The target is nitrogen regulatory protein P-II from Robiginitomaculum sp.

Target sequence: MAEFNEKQKKDASMIYNEITATVDVLAMKKVRLSLQKIGVPGISVFQVRGYGERKNFFRRGWMQQSNCVRVFAPEDQTDRIVNAIMDAAHSGMEGDGIIAVNPLSRFYNIRDKKRIDQ

Starting binder: DKEFQAKLLASLLDLDEEEVLEFLNSDPSSEELEDFLRERNKDVDPIRFFRFDDDEFYIRVRF

Structure prediction before any mutation:
Amino acid sequence: MAEFNEKQKKDASMIYNEITATVDVLAMKKVRLSLQKIGVPGISVFQVRGYGERKNFFRRGWMQQSNCVRVFAPEDQTDRIVNAIMDAAHSGMEGDGIIAVNPLSRFYNIRDKKRIDQ
Amino acid sequence: DKEFQAKLLASLLDLDEEEVLEFLNSDPSSEELEDFLRERNKDVDPIRFFRFDDDEFYIRVRF
């Protein structure tokens, strides 16, 4: 039965998403652990400078640096990942961050020279 | 900003922030930083990281 099962045809049109979240640096440990717990194989972490950040007119305040976490995931895992980040980063206070989900029109693996979302 | 980068790495990888900051202040190479992180993280498989300058920081972490 397994030899007659062409499973790759069933996943040929899987939608992949880019999930990008800005989170407080103090929440990064919990975010990492939460994503690790649900089986996310890895994450990208990088810094961004926000143009929409608050300015402090009377102090030597820099723009507040944001920490970004980026995960690429299939559509059927996206809500789970979003909820894990949301719950891990939520404090109810200003600065908790945002999560954006962007569908990918094309998604490739360079090492394998293959299109992943087909 | 090495201070912020140290705070981020320490939070992300559960490391001692002062130790990370001291190491970053030595201006390590990418390979030296990868070795530093790998030596101190048994639960996370560090793979690659890129450092563009003091104000930008990118790391990929494999679980």
């Amino acid at each position: 039965m397994a030899e007659f099962n062409e499973k790759q045809k069933k996943d040929a049109s899987m939608i992949y998403n880019e999930i990008t979240a800005t989170v407080d640096v103090l929440a990064m440990k919990k975010v990492r652990l939460s994503l690790q717990k649900i089986g996310v194989p890895g994450i990208s972490v990088f810094q961004v400078r926000g143009y929409g950040e608050r300015k402090n007119f009377f102090r030597r305040g820099w723009m507040q640096q944001s920490n970004c976490v980026r995960v690429f995931a299939p559509e059927d895992q996206t809500d789970r990942i979003v909820n894990a980040i949301m719950d891990a980063a939520h404090s109810g206070m200003e600065g908790d961050g945002i999560i954006a989900v962007n569908p990918l029109s094309r998604f490739y693996n360079i090492r394998d020279k293959k299109r992943i979302d087909q | 900003d090495k201070e912020f980068q140290a705070k981020l790495l320490a939070s992300l990888l559960d490391l001692d922030e002062e130790e990370v900051l001291e190491f970053l202040n030595s201006d390590p190479s990418s390979e030296e930083l990868e070795d530093f992180l790998r030596e101190r993280n048994k639960d996370v498989d560090p793979i690659r990281f890129f450092r563009f300058d003091d104000d930008e920081f990118y790391i990929r972490v494999r679980f």

All structures and binding effects here are computed estimates, untested by experiment.

Are the binder mutations F4->L, D43->Y, Y58->K and V61->R bad news for binding?

Result: Yes, binding is predicted to fall, so the starting design remains the template, the best design so far. In it, helix residue F4 rests on target V25, Q47 and Q65, and loop residue D43 grazes Q36. On the binder's second strand, Y58 hydrogen-bonds to target S44 and V61 pairs backbones with I43. The variant has no reliable placement, leaving the cause open.

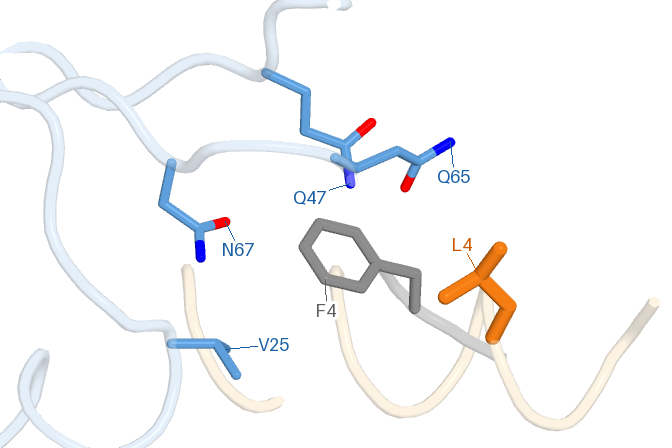
F4->L overlaid on the template's pose near target V25, Q47, Q65 and N67, with the old side chain gray, the new one orange and target residues blue. Here and below, any dashes link polar atoms that lie close in one sampled model; some don't hold up in repeat predictions, and the text doesn't count them.

Is the variant with D14->E, D55->Y, Y58->V and V61->Y a weaker or stronger partner?

Result: Weaker, the prediction suggests, and its position is uncertain. Binder loop residues D14 and D55 form salt bridges with target K29 and R49. Tyrosine cannot supply the charge at 55, and valine lacks Y58's hydroxyl, so lost polar contacts may contribute.

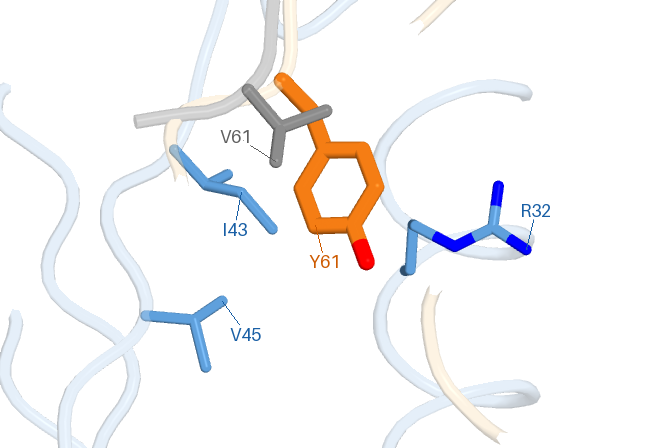
V61->Y with target R32, I43 and V45.

Are K7->V, L12->N and E56->Y predicted to strengthen or weaken binding?

Result: To weaken it, with no dependable pose. The binder's first helix sets K7 against target V25 and L12 against R32 and V45, while strand residue E56 only brushes Q47. Polar asparagine plausibly suits L12's greasy surroundings poorly.

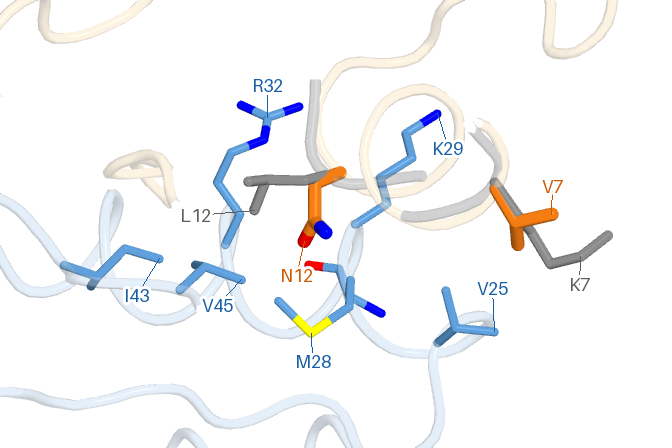
L12->N and K7->V overlaid on the template's pose near target V25, M28, R32 and V45.

Should I prioritize a binder with K7->I, S11->A and L12->M?

Result: No, predicted binding falls, and the complex is unresolved. Binder S11 hydrogen-bonds to the target helix backbone at V25 and K29, which alanine's side chain cannot do. Methionine keeps position 12 hydrophobic, but that does not suffice in this combination.

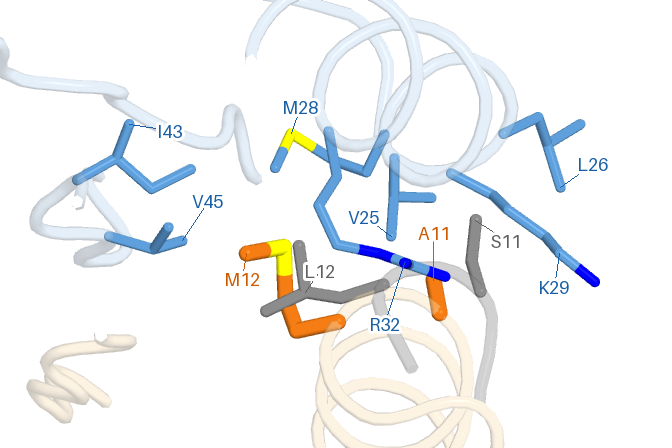
L12->M and S11->A with target V25, K29, R32 and V45.

Do S11->H, D43->E and F63->L rate as positive, negative or null for affinity?

Result: Positive, as modelled, and this variant becomes the template. Binder H11 gives up serine's side-chain hydrogen bonds but touches target L26 as well as V25. E43, where aspartate hardly engaged, gains a salt bridge to target R32 and a backbone hydrogen bond to Q36. Terminal L63 loses phenylalanine's contact with target G42 but reaches L35 and V40, suggesting a better hydrophobic fit. The mutations share the credit.

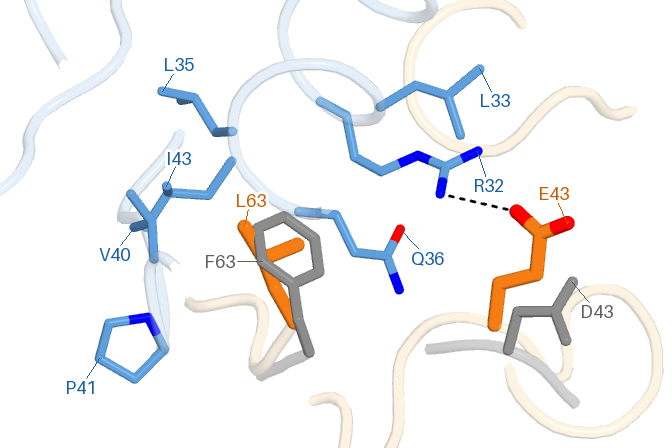
F63->L and D43->E with target R32, L35, Q36, V40 and I43.

Do L8->H, D14->P and L63->I make this a weaker binder?

Result: Yes, much weaker in prediction, with no trustworthy pose. Binder L8 nestles among target V25, M28, V45, Q47 and N67, a largely hydrophobic site that may disfavor histidine. Proline removes the charge facing target K29, and isoleucine moves the branch point of the terminal side chain.

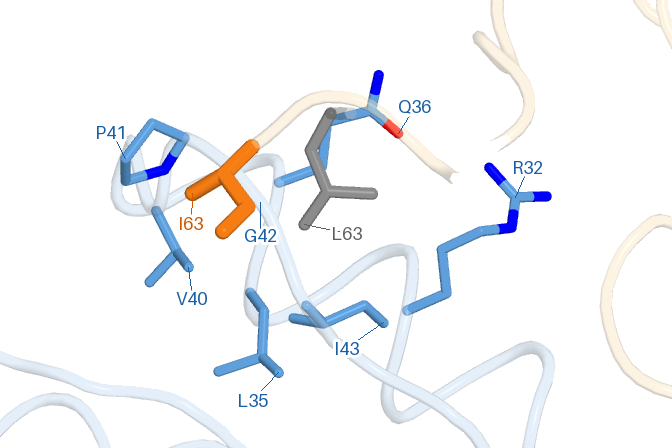
L63->I overlaid on the template's pose near target L35, Q36, V40 and I43.

Are K7->R, H11->A, L13->Q and V44->I bad news for binding?

Result: Yes, predicted binding drops sharply, and placement is unreliable. Binder K7 and H11 cover target V25, while loop residue V44 leans on R32 and L13 skims it. Alanine may leave target V25 and L26 less covered, though no mutation is tested alone.

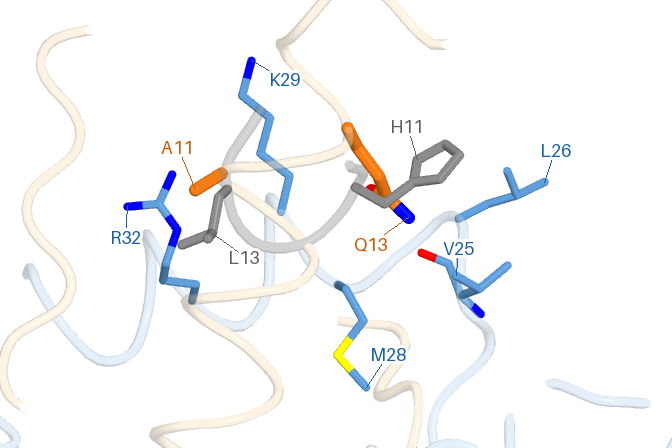
H11->A and L13->Q overlaid on the template's pose near target V25, L26 and R32.

Is the variant with E3->P, N41->V, F57->V and I59->V a weaker or stronger partner?

Result: Weaker, it appears from the model. Binder positions 3 and 41 have little or no target contact either way. Both strand valines keep their backbone bonds, to target Q47 and V45, but the smaller V59 no longer packs against V45. Binder E43 also loses its bond to Q36, so strand pairing alone seems insufficient.

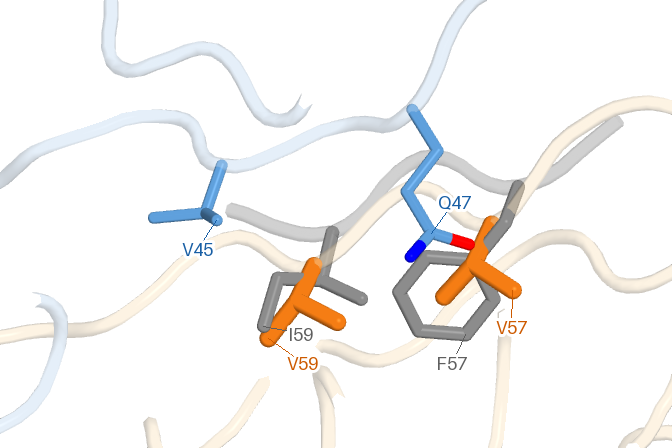
I59->V and F57->V with target V45 and Q47.

Are L8->F, L12->Y, Y58->L and R62->Y predicted to strengthen or weaken binding?

Result: To weaken it greatly, leaving no credible pose. Binder L8 and L12 both meet target M28 and V45, where aromatic rings may be too bulky. Leucine at 58 cannot hydrogen-bond to target S44, while binder R62 has only glancing contacts to lose.

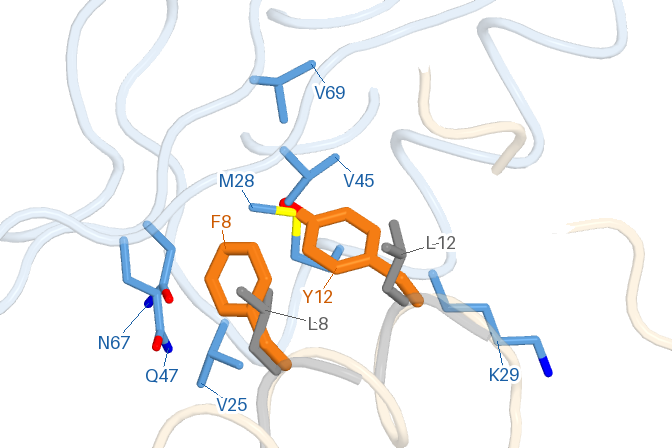
L12->Y and L8->F overlaid on the template's pose near target V25, M28, V45 and N67.

Should I prioritize F4->E, K7->R, L13->F and Y58->E?

Result: Yes, predicted binding rises, making this the new template. Binder E4 adds a salt bridge to target R49. E58 keeps tyrosine's contacts with target S44 and F46 and adds a salt bridge to R70. Binder R7 still rests on V25, and F13 remains marginal. Matching the target's arginines with acids plausibly outweighs losing binder H11's backbone bond to K29 and E43's bridge to R32.

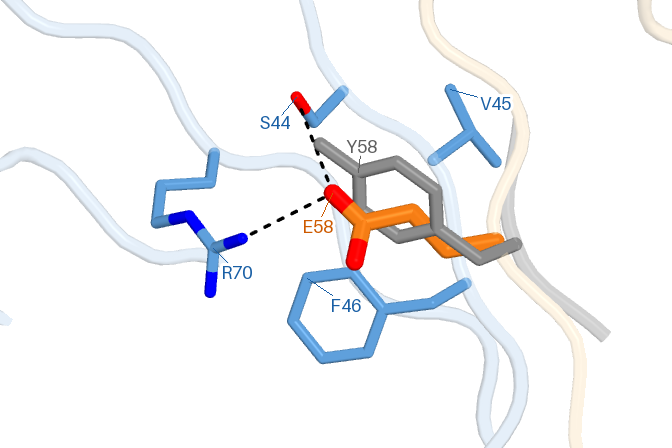
Y58->E with target S44, V45, F46 and R70.

Do D14->N, N41->R, E43->M and L63->N rate as positive, negative or null for affinity?

Result: Strongly negative, by prediction, and the pose is undetermined. The binder loses acids and gains an arginine near target K29 and R32, probably an unfavorable shift in charge. Asparagine also replaces the leucine covering hydrophobic target L35, V40 and I43.

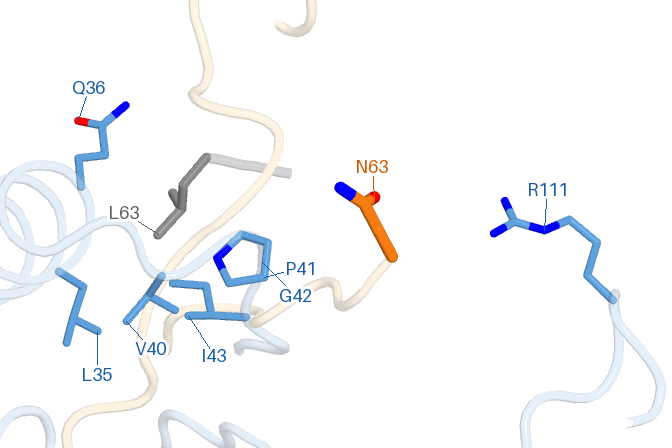
L63->N overlaid on the template's pose near target L35, Q36, V40 and I43.

Do Q5->S, D55->E and R60->Y make this a weaker binder?

Result: No, a stronger one in the model, and it becomes the template. Binder S5 hydrogen-bonds to target Q47, which glutamine only grazed. D55 has no steady contact by this stage, whereas E55 bridges to target R49, perhaps through its longer reach. Y60 lies against target G42 and I43, where arginine made little contact. Any of these could drive the gain.

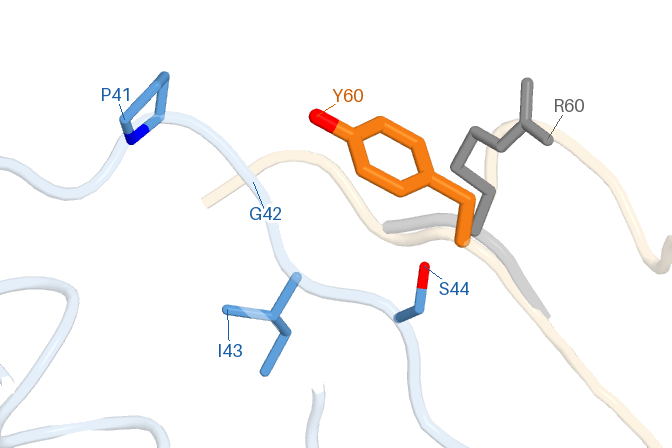
R60->Y with target P41, G42, I43 and S44.

Are D1->E, F13->L and I59->L bad news for binding?

Result: Yes, predicted binding falls steeply. Binder positions 1 and 13 are peripheral before and after. L59 keeps its backbone bond to target V45 but loses the packing there, and binder V44 and V61 lose their packing with target R32 and I43. Leucine is isoleucine's size, so shape may matter.

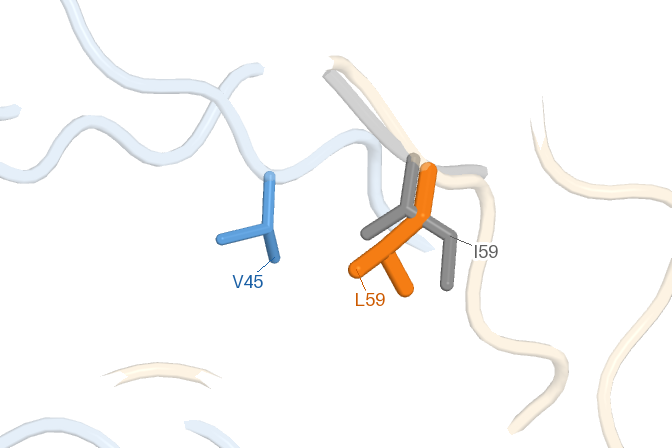
I59->L with target V45.

Is the variant with S5->T, D14->G and I59->V a weaker or stronger partner?

Result: Far weaker, the computation suggests, with no settled pose. Threonine retains a hydroxyl where binder S5 bonds to target Q47. Glycine, however, removes the salt bridge to target K29, and valine shortens the side chain over V45.

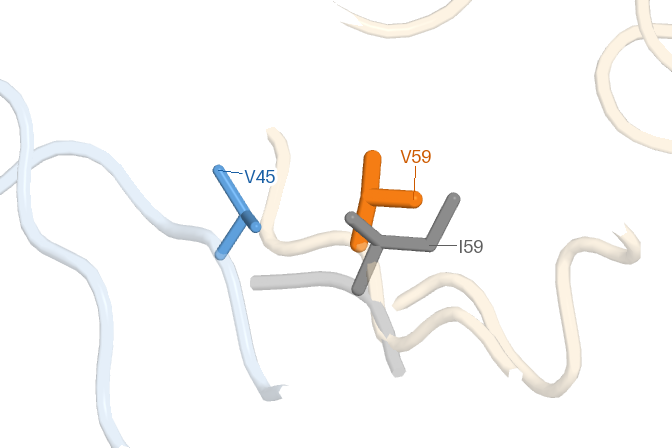
I59->V with target V45.

Are E4->T, R7->I, I59->T and L63->Y predicted to strengthen or weaken binding?

Result: To weaken it greatly, and placement is doubtful. Binder E4 and R7 contact target Q65 and V25, respectively, and both are shortened. Threonine at 59 brings a hydroxyl toward hydrophobic target V45, and tyrosine may crowd L63's site beside L35 and V40.

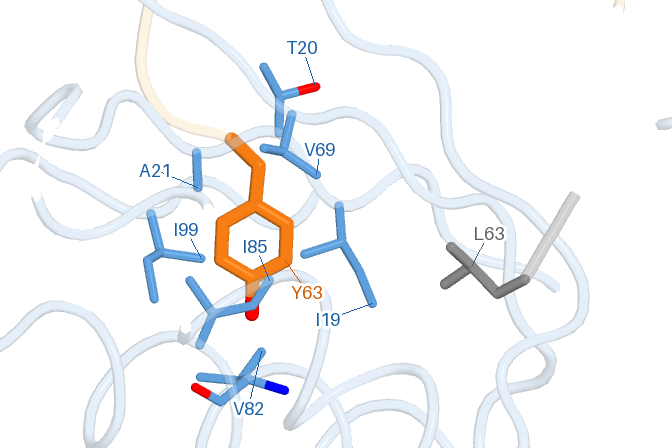
L63->Y overlaid on the template's pose, with target I19, T20, A21, V69, V82, I85 and I99.

Should I prioritize N41->V, E43->D and I59->V?

Result: No, predicted binding drops a long way. Binder D43 gains a salt bridge to target R32, V41 makes no steady contact, and V59 this time keeps its packing with V45. Yet binder V61 and L63 both stop packing against target I43. That loss may matter, but the contacts do not clearly explain so large a drop.

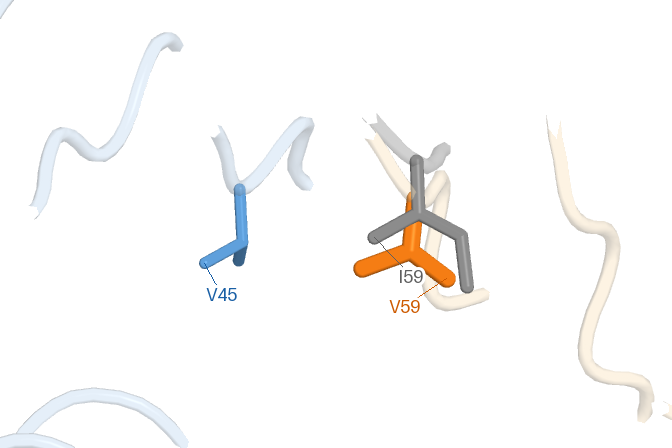
I59->V with target V45.

Do F13->R, E55->T, E58->D and Y60->S rate as positive, negative or null for affinity?

Result: Strongly negative in the model, without a reliable pose. Threonine removes the charge paired with target R49, aspartate may fall short of R70, and serine lacks the ring covering G42 and I43. Binder R13 also adds positive charge near target R32.

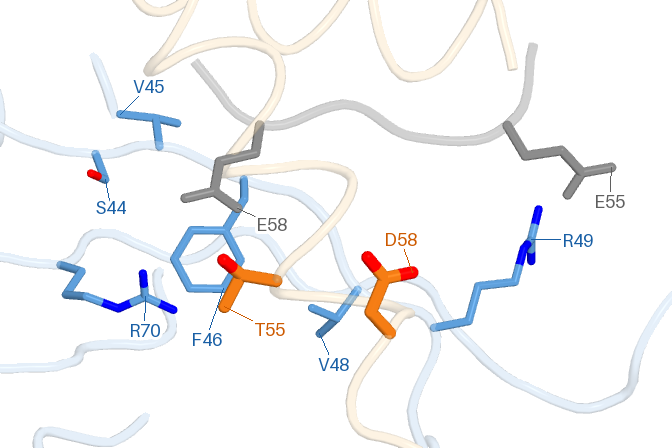
E58->D and E55->T overlaid on the template's pose near target S44, F46, R49 and R70.

Do D1->E, L12->Y, F57->Y and V61->M make this a weaker binder?

Result: Yes, it is expected to be much weaker, and its position is unclear. Binder D1 is peripheral, and F57 meets target Q47 through its backbone. L12 and V61 fit against target V45 and I43, respectively, so their larger replacements may not be accommodated.

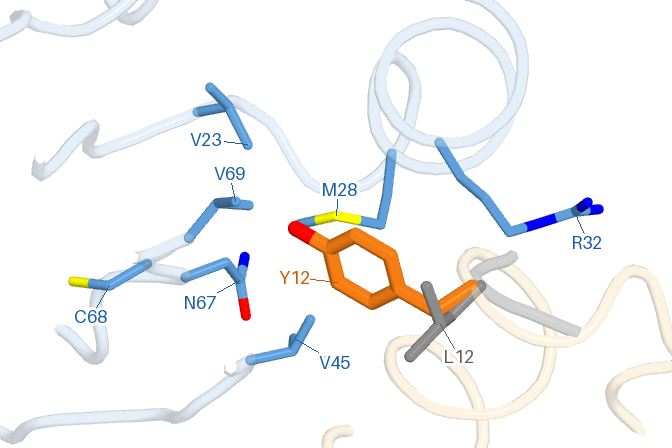
L12->Y overlaid on the template's pose near target M28, R32, V45 and N67.

Are S26->T, V44->P and F57->V bad news for binding?

Result: Yes, predicted binding falls substantially. Binder position 26 stays out of contact, V57 keeps its backbone bond to target Q47, and L63 gains contact with G42. But P44 loses valine's contact with target R32, and neighboring E43 loses its bond to Q36, suggesting that proline may distort this loop.

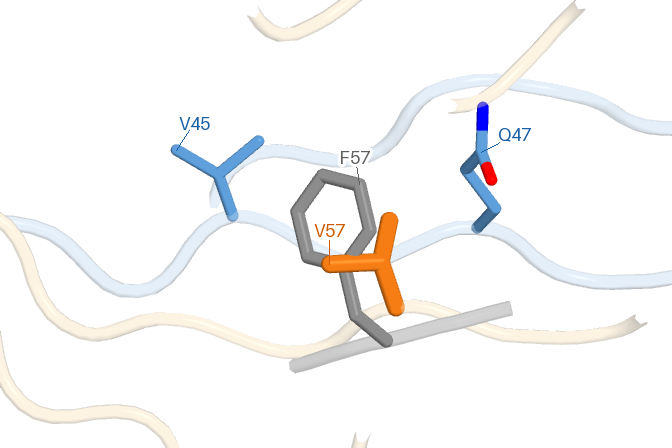
F57->V with target V45 and Q47.

The best design is the template completed by Q5->S, D55->E and R60->Y. It has a confidently modelled interface and is predicted to bind far better than the start. It also carries forward S11->H, D43->E, F63->L, F4->E, K7->R, L13->F and Y58->E.

Final binder: DKEESARLLAHLFDLDEEEVLEFLNSDPSSEELEDFLRERNKEVDPIRFFRFDDEEFEIYVRL

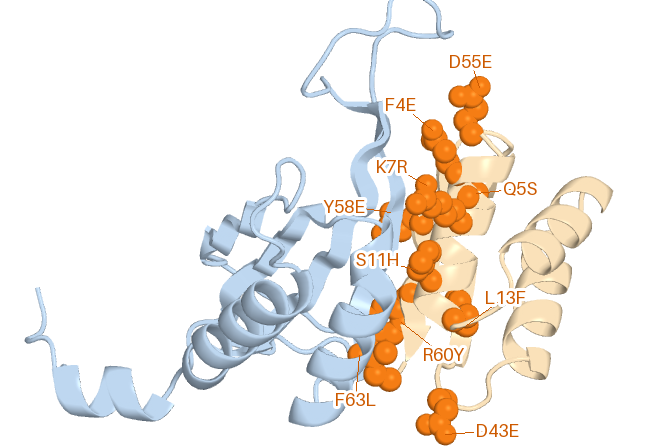
The final complex, with the target pale blue, the binder pale orange and side chains that differ from the start as orange spheres.

The predictions favor a binder strand whose residues 57, 59 and 61 pair backbones with target Q47, V45 and I43. They also favor closely fitting aliphatic side chains: L8 and L12 over target M28 and V45, I59 on V45, V61 on I43, V44 against R32, and L63 beside L35 and V40.

Around this core, the favored binder has acids facing basic target residues: D14 for K29, E55 for R49 and E58 for R70. Binder R7 and H11 cover target V25, and Y60 covers G42 and I43. Hydrogen bonds from binder S5 and the backbone of E4 hold target Q47, while E43's backbone holds Q36.

The predictions discourage aromatic or polar replacements at binder positions 8 and 12, larger residues at 61, and exchanging D14, I59 or L63 even for close relatives. Because mutations always come in groups, these are preferences inferred from combinations.